# A nanobody against the strands of a Bacillales phage protein

The target was a phage protein from Bacillales, or possibly one domain of it. The site lay mostly on its β-strands, where aromatic and aliphatic side chains sat among charged ones.

Target sequence: MERNELWKLRKGWIAGYTEDRELIRRVKRYKKNWHIIADYIKNGRLIGVHFKIPIEQRRAAERMFNTRLSNF

The starting binder was a 125-residue nanobody: QVQLVESGGGSVQAGGSLRLSCAASGQISSVNLLGWFRQAPGKEREGVAALNRRTGILYYADSVKGRFTVSLDNAKNTVYLQMNSLKPEDTALYYCAAGSGPFPRGLEKEGYNYWGQGTQVTVSA

The two are predicted to dock like this:
Amino acid sequence: MERNELWKLRKGWIAGYTEDRELIRRVKRYKKNWHIIADYIKNGRLIGVHFKIPIEQRRAAERMFNTRLSNF
Amino acid sequence: QVQLVESGGGSVQAGGSLRLSCAASGQISSVNLLGWFRQAPGKEREGVAALNRRTGILYYADSVKGRFTVSLDNAKNTVYLQMNSLKPEDTALYYCAAGSGPFPRGLEKEGYNYWGQGTQVTVSA
């Protein structure tokens, strides 16, 4: 498993990056307002995706991504 | 110091194609990201596609995946954006950018230090 990351975007949003296919499936099923905004490709293969998540759902994001919002 | 010069913008009908070029010069070895951003009137500049020249990772905004392809010609230090199946919502001023922003933030403008002047793309219905 590669890594999951959460970091603050501007204007009340969080970015959620993951390479975990199960997590991607769960987000698409249960978090309809967390939209994929970017794909990450290496050697012609999808390696990860980037979700845009409302800041008010920070705790749910930290729980689902099993990581904390980055301050760096 | 890195200099970036875009070309290839223009007007096309929906469904058409354009290829943007960005010639990079100067101390290019100091940057790892080369990318394309766009800004439509009344909107913020957004990342479209990028590549990391050291890792080979490509980044695509969801709005352009399957339609746009970013590539690099290392011999010419030129990055390209092939834009197919263009839509009116792709109308924008397109910027080439270079920087050293950290993975996985390759489509965030804050990771880019050098910017071109932009080339206009207009897609009519």

Residues are numbered sequentially along each chain, not by an antibody scheme. Nothing was tested at the bench, so all structures and binding outcomes here are computed predictions.

At the outset, the binder's L58, Y60 and D62 formed backbone hydrogen bonds with the target's I41, D39 and I37, pairing up like neighboring strands in a sheet. CDR3 lay across the target's W7, Y17 and Y40. Each round made replacements in the template, meaning the best design up to that point, and was compared with it.

## CDR2 and CDR3 around the target's Y40 and W7

Round 1 tried Y59→T/R105→E, and the variant was expected to be a much weaker binder. In the template, Y59 of CDR2 had rested against the target's Y40, and R105 of CDR3 against its W7. With a small threonine and an acidic glutamate in their places, no reliable binding pose emerged. Either lost contact could have mattered.

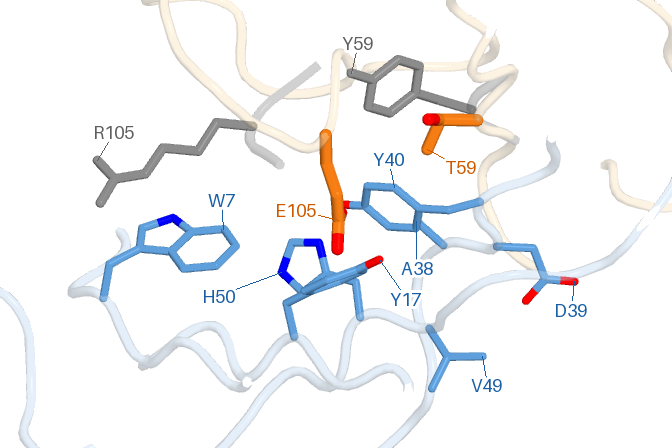
Y59→T/R105→E laid onto the template's pose, with old side chains in gray, new ones in orange and target residues, including W7 and Y40, in blue. The close-ups each come from a single predicted structure, whose polar contacts are dashed; the text follows the consensus of the predictions, so the two can differ.

In round 2, T55→V/E110→A gave what was expected to be a weaker binder. T55 in CDR2 had only grazed the target's K42, whereas V55 made a backbone hydrogen bond to it, and the binder's R105 gained one to the backbone of target F72. But alanine at CDR3 position 110 could not keep the salt bridge to target R10, a plausible cost that the pair did not isolate.

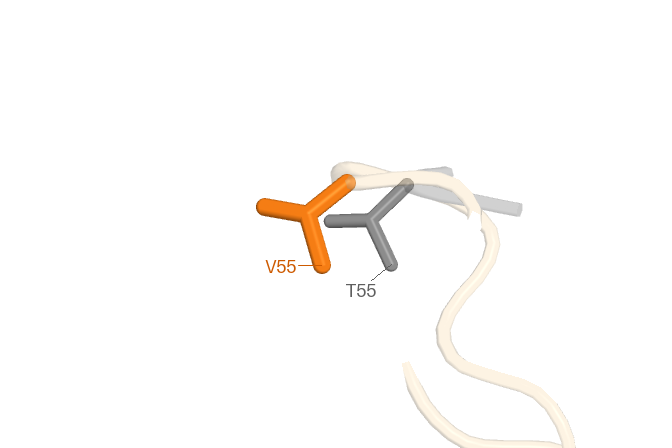
T55→V, with no target residue close enough to be drawn.

A much weaker binder was predicted for T55→D/R105→P in round 3. The complex could not be modelled with confidence. Aspartate put a charge near the target's K42, while proline removed the long side chain that had met target W7 and may also have constrained CDR3.

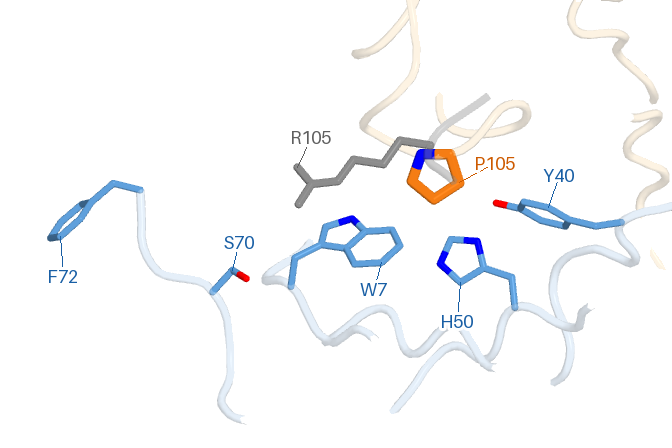
R105→P with the target's W7, Y40, H50 and F72.

Round 4 brought T55→M/P104→V, expected to be a stronger binder. M55 made a backbone hydrogen bond to the target's K42. In CDR3, V104 kept proline's contacts with target W7 and Y17 and its backbone hydrogen bond to Y40, while trading E5 for F72.

Nearby, the binder's P102 and R105 also reached target F72, and F103 reached target R3, although I57 and Y60 lost side-chain contact with target K42 and I41. Removing the proline ring may have let the loop settle more broadly on the aromatic surface, but the credit belonged to the pair. This variant became the template.

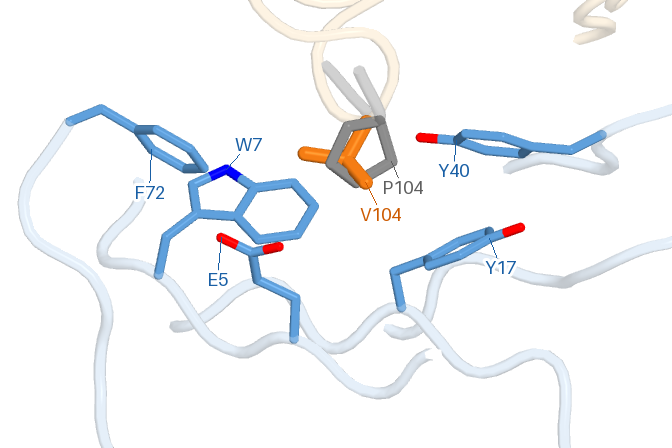
P104→V among the target's E5, W7, Y17, Y40 and F72.

## CDR3 from the target's Y17 to R10

With F103→Q/E110→D, round 5 was expected to yield a much weaker binder. The F103 ring had lain against the target's R3, Y17 and Y40, but glutamine only brushed Y40. The binder's P102 and R105 also lost target F72, despite small gains elsewhere. Since D110 kept the salt bridge to target R10, the missing ring was the likelier cause.

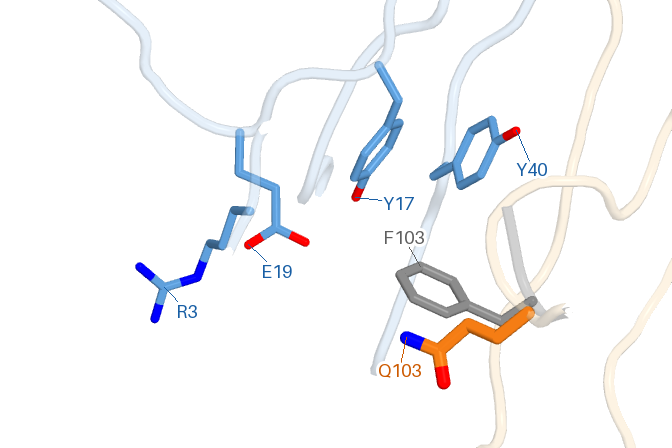
F103→Q with the target's R3, Y17, E19 and Y40.

The round 6 variant, L107→M/K109→I, was expected to be a stronger binder. Both positions were in CDR3. Leucine had hardly reached the target's A38, and the longer, more flexible methionine settled against it. K109 had held a positive charge near target R10, which isoleucine removed while making little contact itself.

The binder's V104 regained target E5, E108 met target H50, and the side chain of D62 shifted from target I37 to I36. Closer packing and less repulsion could both have helped, and both replacements were carried forward.

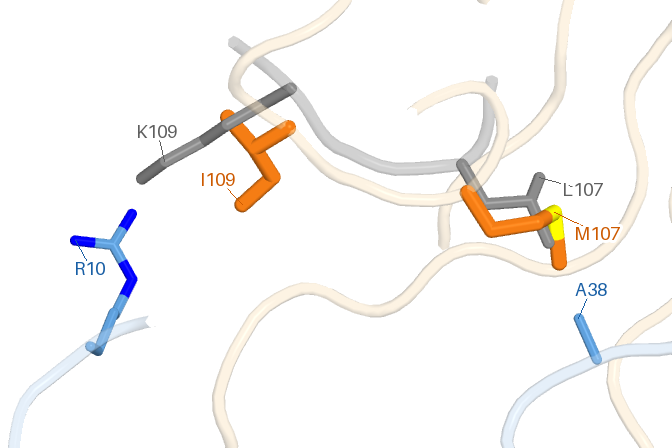
L107→M/K109→I with the target's A38 and R10.

## The target's A38–K42 strand and the surface beside it

Round 7 made the single replacement Y59→E, and the prediction was for a much weaker binder. Tyrosine had leaned on the target's Y40, and with glutamate there was no dependable pose. Losing the ring and adding an acid near target D39 probably suited this spot poorly.

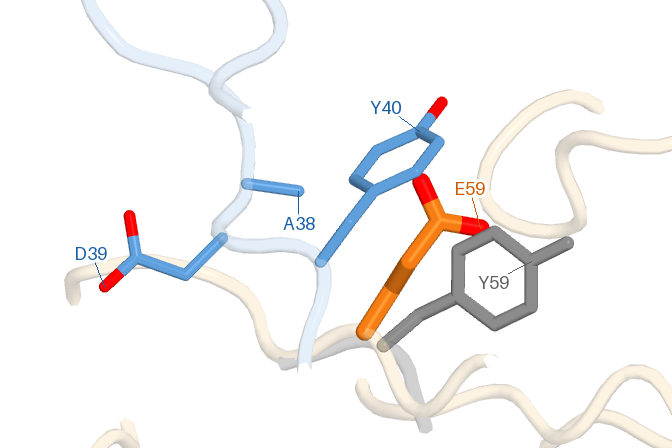
Y59→E laid onto the template's pose, beside the target's A38, D39 and Y40.

M55→D/M107→W, in round 8, was expected to be a much weaker binder. The methionines had supplied the backbone hydrogen bond to target K42 and the contact with target A38, and the variant had no trustworthy placement. Tryptophan may have been too bulky beside A38, though aspartate at 55 had also been present when the pose was lost in round 3.

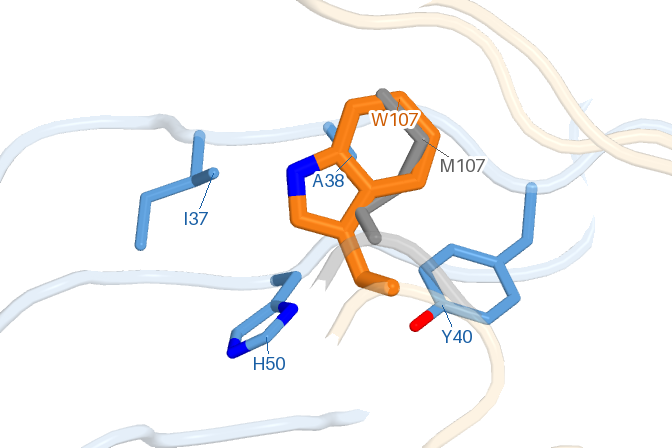
M107→W with the target's I37, A38, Y40 and H50.

For I57→N/V104→D in round 9, the expectation was a much weaker binder. I57 in CDR2 had touched the target's Y40 and I47, while V104 had nestled among target E5, W7 and Y17. The binding mode became uncertain. Both replacements put polar groups on largely nonpolar surfaces, and the aspartate may also have been repelled by E5.

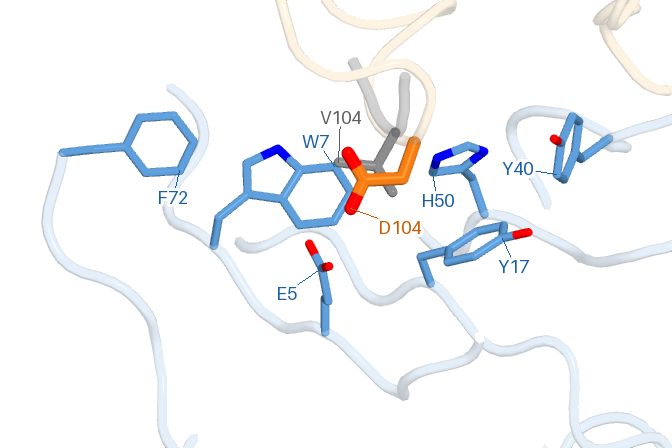
V104→D among the target's E5, W7, Y17 and Y40.

Round 10 tested F103→I alone, which was expected to be a weaker binder. Isoleucine held on to the target's Y40 but lost R3 and Y17, and a new contact between the binder's I57 and target K42 did not compensate. Together with round 5, this suggested that position 103 needed the reach of a broad ring as well as hydrophobicity.

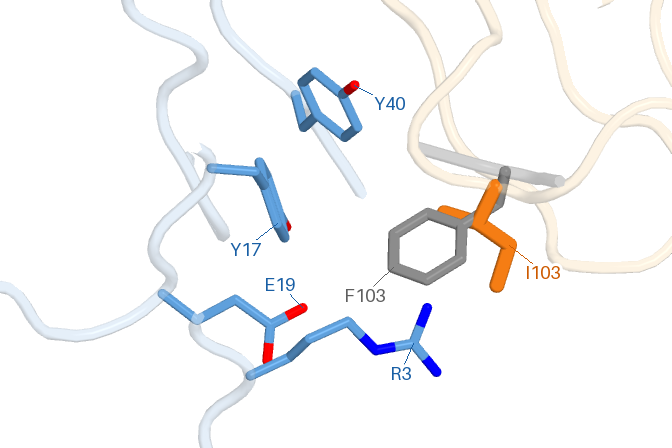
F103→I with the target's R3, Y17, E19 and Y40.

In round 11, L58→F/Y59→T was expected to make a much weaker binder. F58 retained the backbone pairing with target I41, and T59 still touched target Y40. The losses appeared in CDR3, where V104, M107 and E108 parted from the target's E5, A38 and H50, while the binder's I57 and D62 picked up target K42 and I37. The binder may have shifted slightly, but the local contacts did not explain so large a drop.

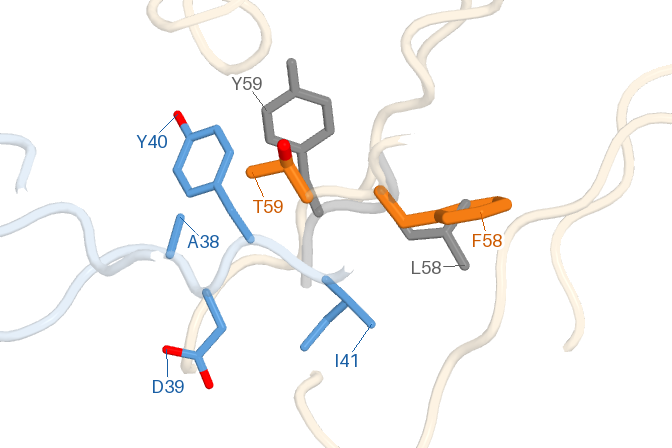
L58→F/Y59→T along the target's A38, D39, Y40 and I41.

Round 12 paired I57→Q/L58→I, and a much weaker binder was expected. The template's I57 had met target Y40 and I47, and L58 had paired with the backbone of target I41. No convincing complex was found for the variant. Isoleucine can make the same backbone bonds as leucine, so the polar glutamine was a natural suspect, though an unconfirmed one.

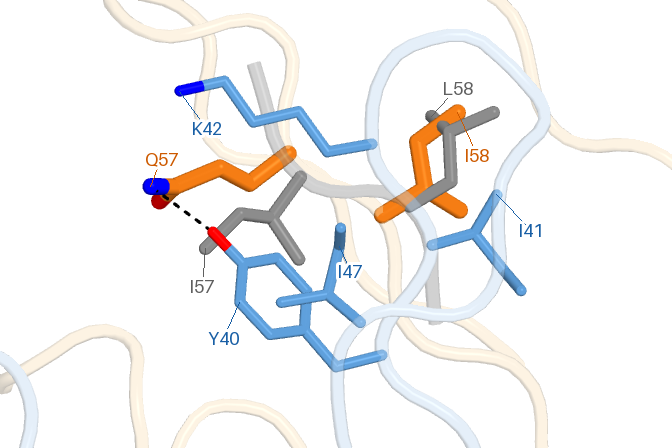
I57→Q/L58→I with the target's Y40, I41, K42 and I47.

G56→L, in round 13, was expected to bind about as well as the template, which stayed in place. This CDR2 glycine had skimmed the target's I41, K42 and N43, and leucine skimmed just I41 and K42. The added side chain apparently found little to grip or collide with.

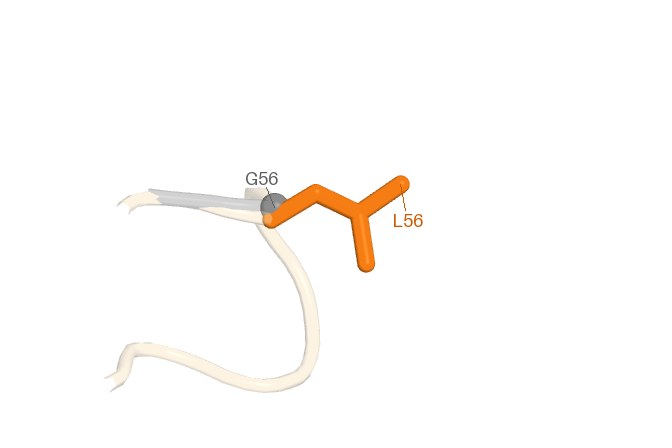
G56→L, with no target residue near enough to be shown.

## The target's I47, R10 and aromatic patch

Round 14 combined I57→F/I109→Y into what was expected to be a much weaker binder. F57 kept the target's I47 but exchanged Y40 for K42. Y109 lay against target R10 and hydrogen-bonded to it, where isoleucine had scarcely made contact. On contacts alone, the size of the decline was hard to explain.

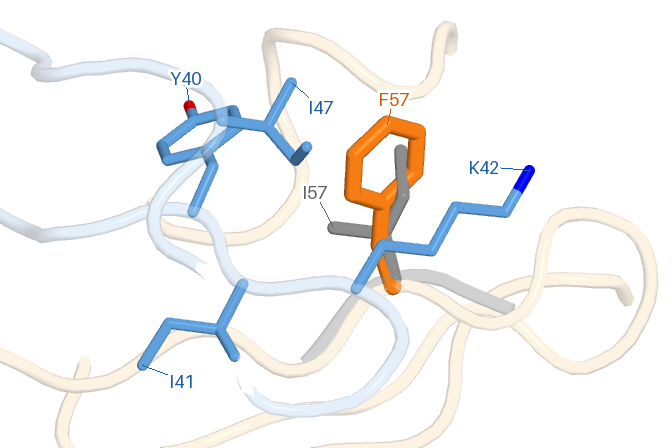
I57→F with the target's Y40, I41, K42 and I47.

The Y59→F/R105→Y variant of round 15 was expected to be a much weaker binder. Y59 had sat against target Y40 and R105 against target F72, yet offering rings to both of these aromatic partners left the pose unresolved. The lost hydroxyl at 59 or the lost charge and flexibility at 105 could have been responsible.

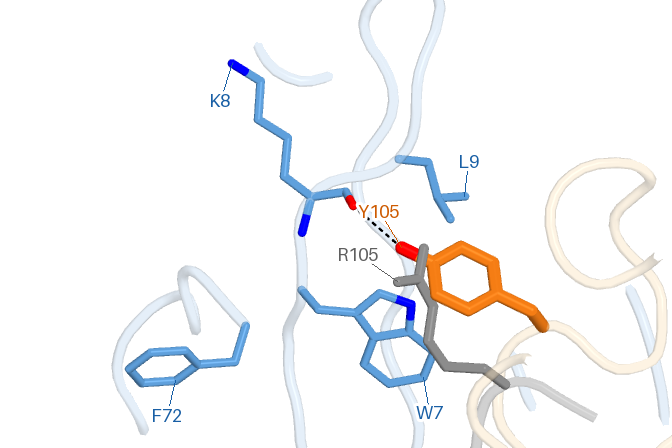
R105→Y with the target's W7, K8, L9 and F72.

Round 16 took I57→F by itself, and it too was expected to be a much weaker binder. As in round 14, the ring touched the target's K42 and I47 and gave up Y40. This replacement was therefore enough to account for the earlier decline. With asparagine and glutamine also appearing in poor variants, the position seemed to prefer a compact aliphatic side chain.

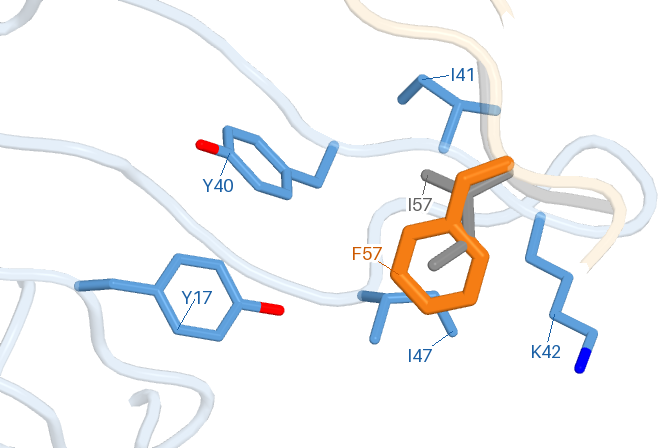
I57→F with the target's Y17, Y40, I41, K42 and I47.

V104→L/R105→P followed in round 17, with a much weaker binder predicted. V104 had fitted among the target's E5, W7 and Y17 and made a backbone hydrogen bond to Y40, with R105 beside target F72. The variant could not be placed reliably. Leucine may have crowded the site, but proline at 105 had also accompanied the lost pose in round 3.

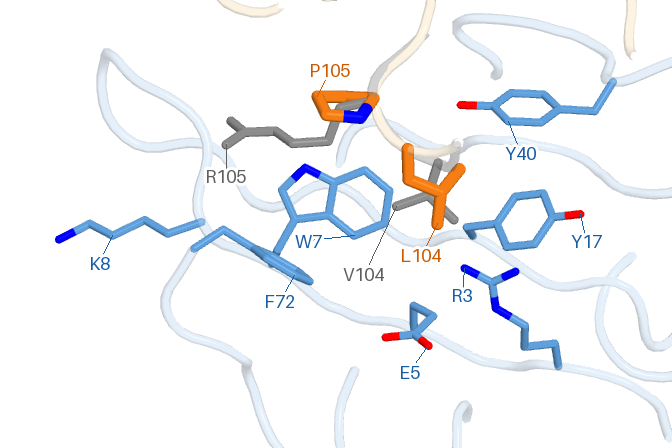
V104→L/R105→P with the target's E5, W7, Y17, Y40 and F72.

In round 18, E108→D was expected to give a stronger binder. This CDR3 glutamate had hydrogen-bonded to the target's W7 and rested against W7 and H50. Aspartate kept only the hydrogen bond, and the binder's I57 lost its contact with target Y40. The contacts did not explain the gain, although a shorter side chain may have made that bond with less loss of freedom. The replacement was kept.

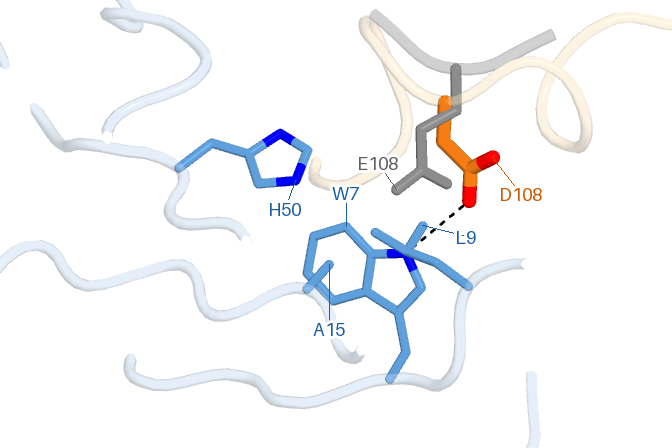
E108→D with the target's W7, L9, A15 and H50.

## The whole interface

The best design was the round 18 variant, carrying T55→M/P104→V/L107→M/E108→D/K109→I. It was expected to be a much stronger binder than the starting nanobody, and its interface was modelled with confidence.

Final sequence: QVQLVESGGGSVQAGGSLRLSCAASGQISSVNLLGWFRQAPGKEREGVAALNRRMGILYYADSVKGRFTVSLDNAKNTVYLQMNSLKPEDTALYYCAAGSGPFVRGMDIEGYNYWGQGTQVTVSA

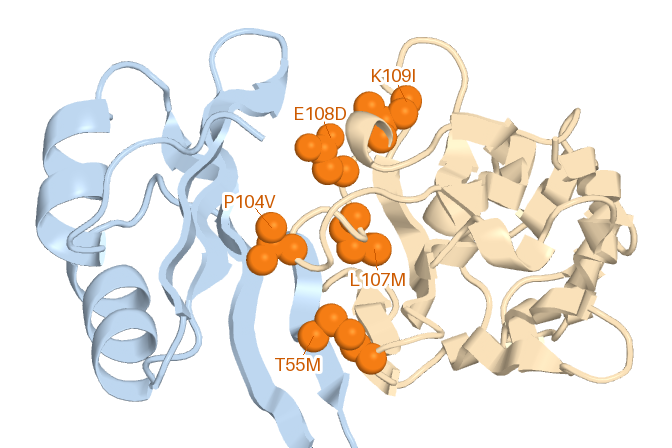
The final complex, with the target in pale blue, the binder in pale orange and side chains that differ from the start as orange spheres.

The predictions favored a binder that paired its backbone with the target's I37–I41 strand through positions 58, 60 and 62 and covered the target's aromatic patch with CDR3. The clearest side-chain preferences, each supported by a single replacement, were isoleucine over phenylalanine at binder position 57, tyrosine over glutamate at 59, phenylalanine over isoleucine at 103, and aspartate over glutamate at 108.

Paired replacements lent weaker support to methionine at 55, a compact valine at 104, methionine at 107 against target A38, and an uncharged 109 with an acidic 110 near target R10. Every variant lacking the binder's R105 lost its pose, though each carried another replacement too. The framework salt bridges, from E44 to target K11 and from K65 to target D39, persisted but were never probed.

The predictions argued against acids at binder positions 55, 59 and 104, polar side chains at 57 and 103, extra bulk at 57 and perhaps 107, and proline at 105, although several of these were seen only in pairs. Overall they favored side chains closely matched in size and charge to their patch of the target, even where that meant less contact.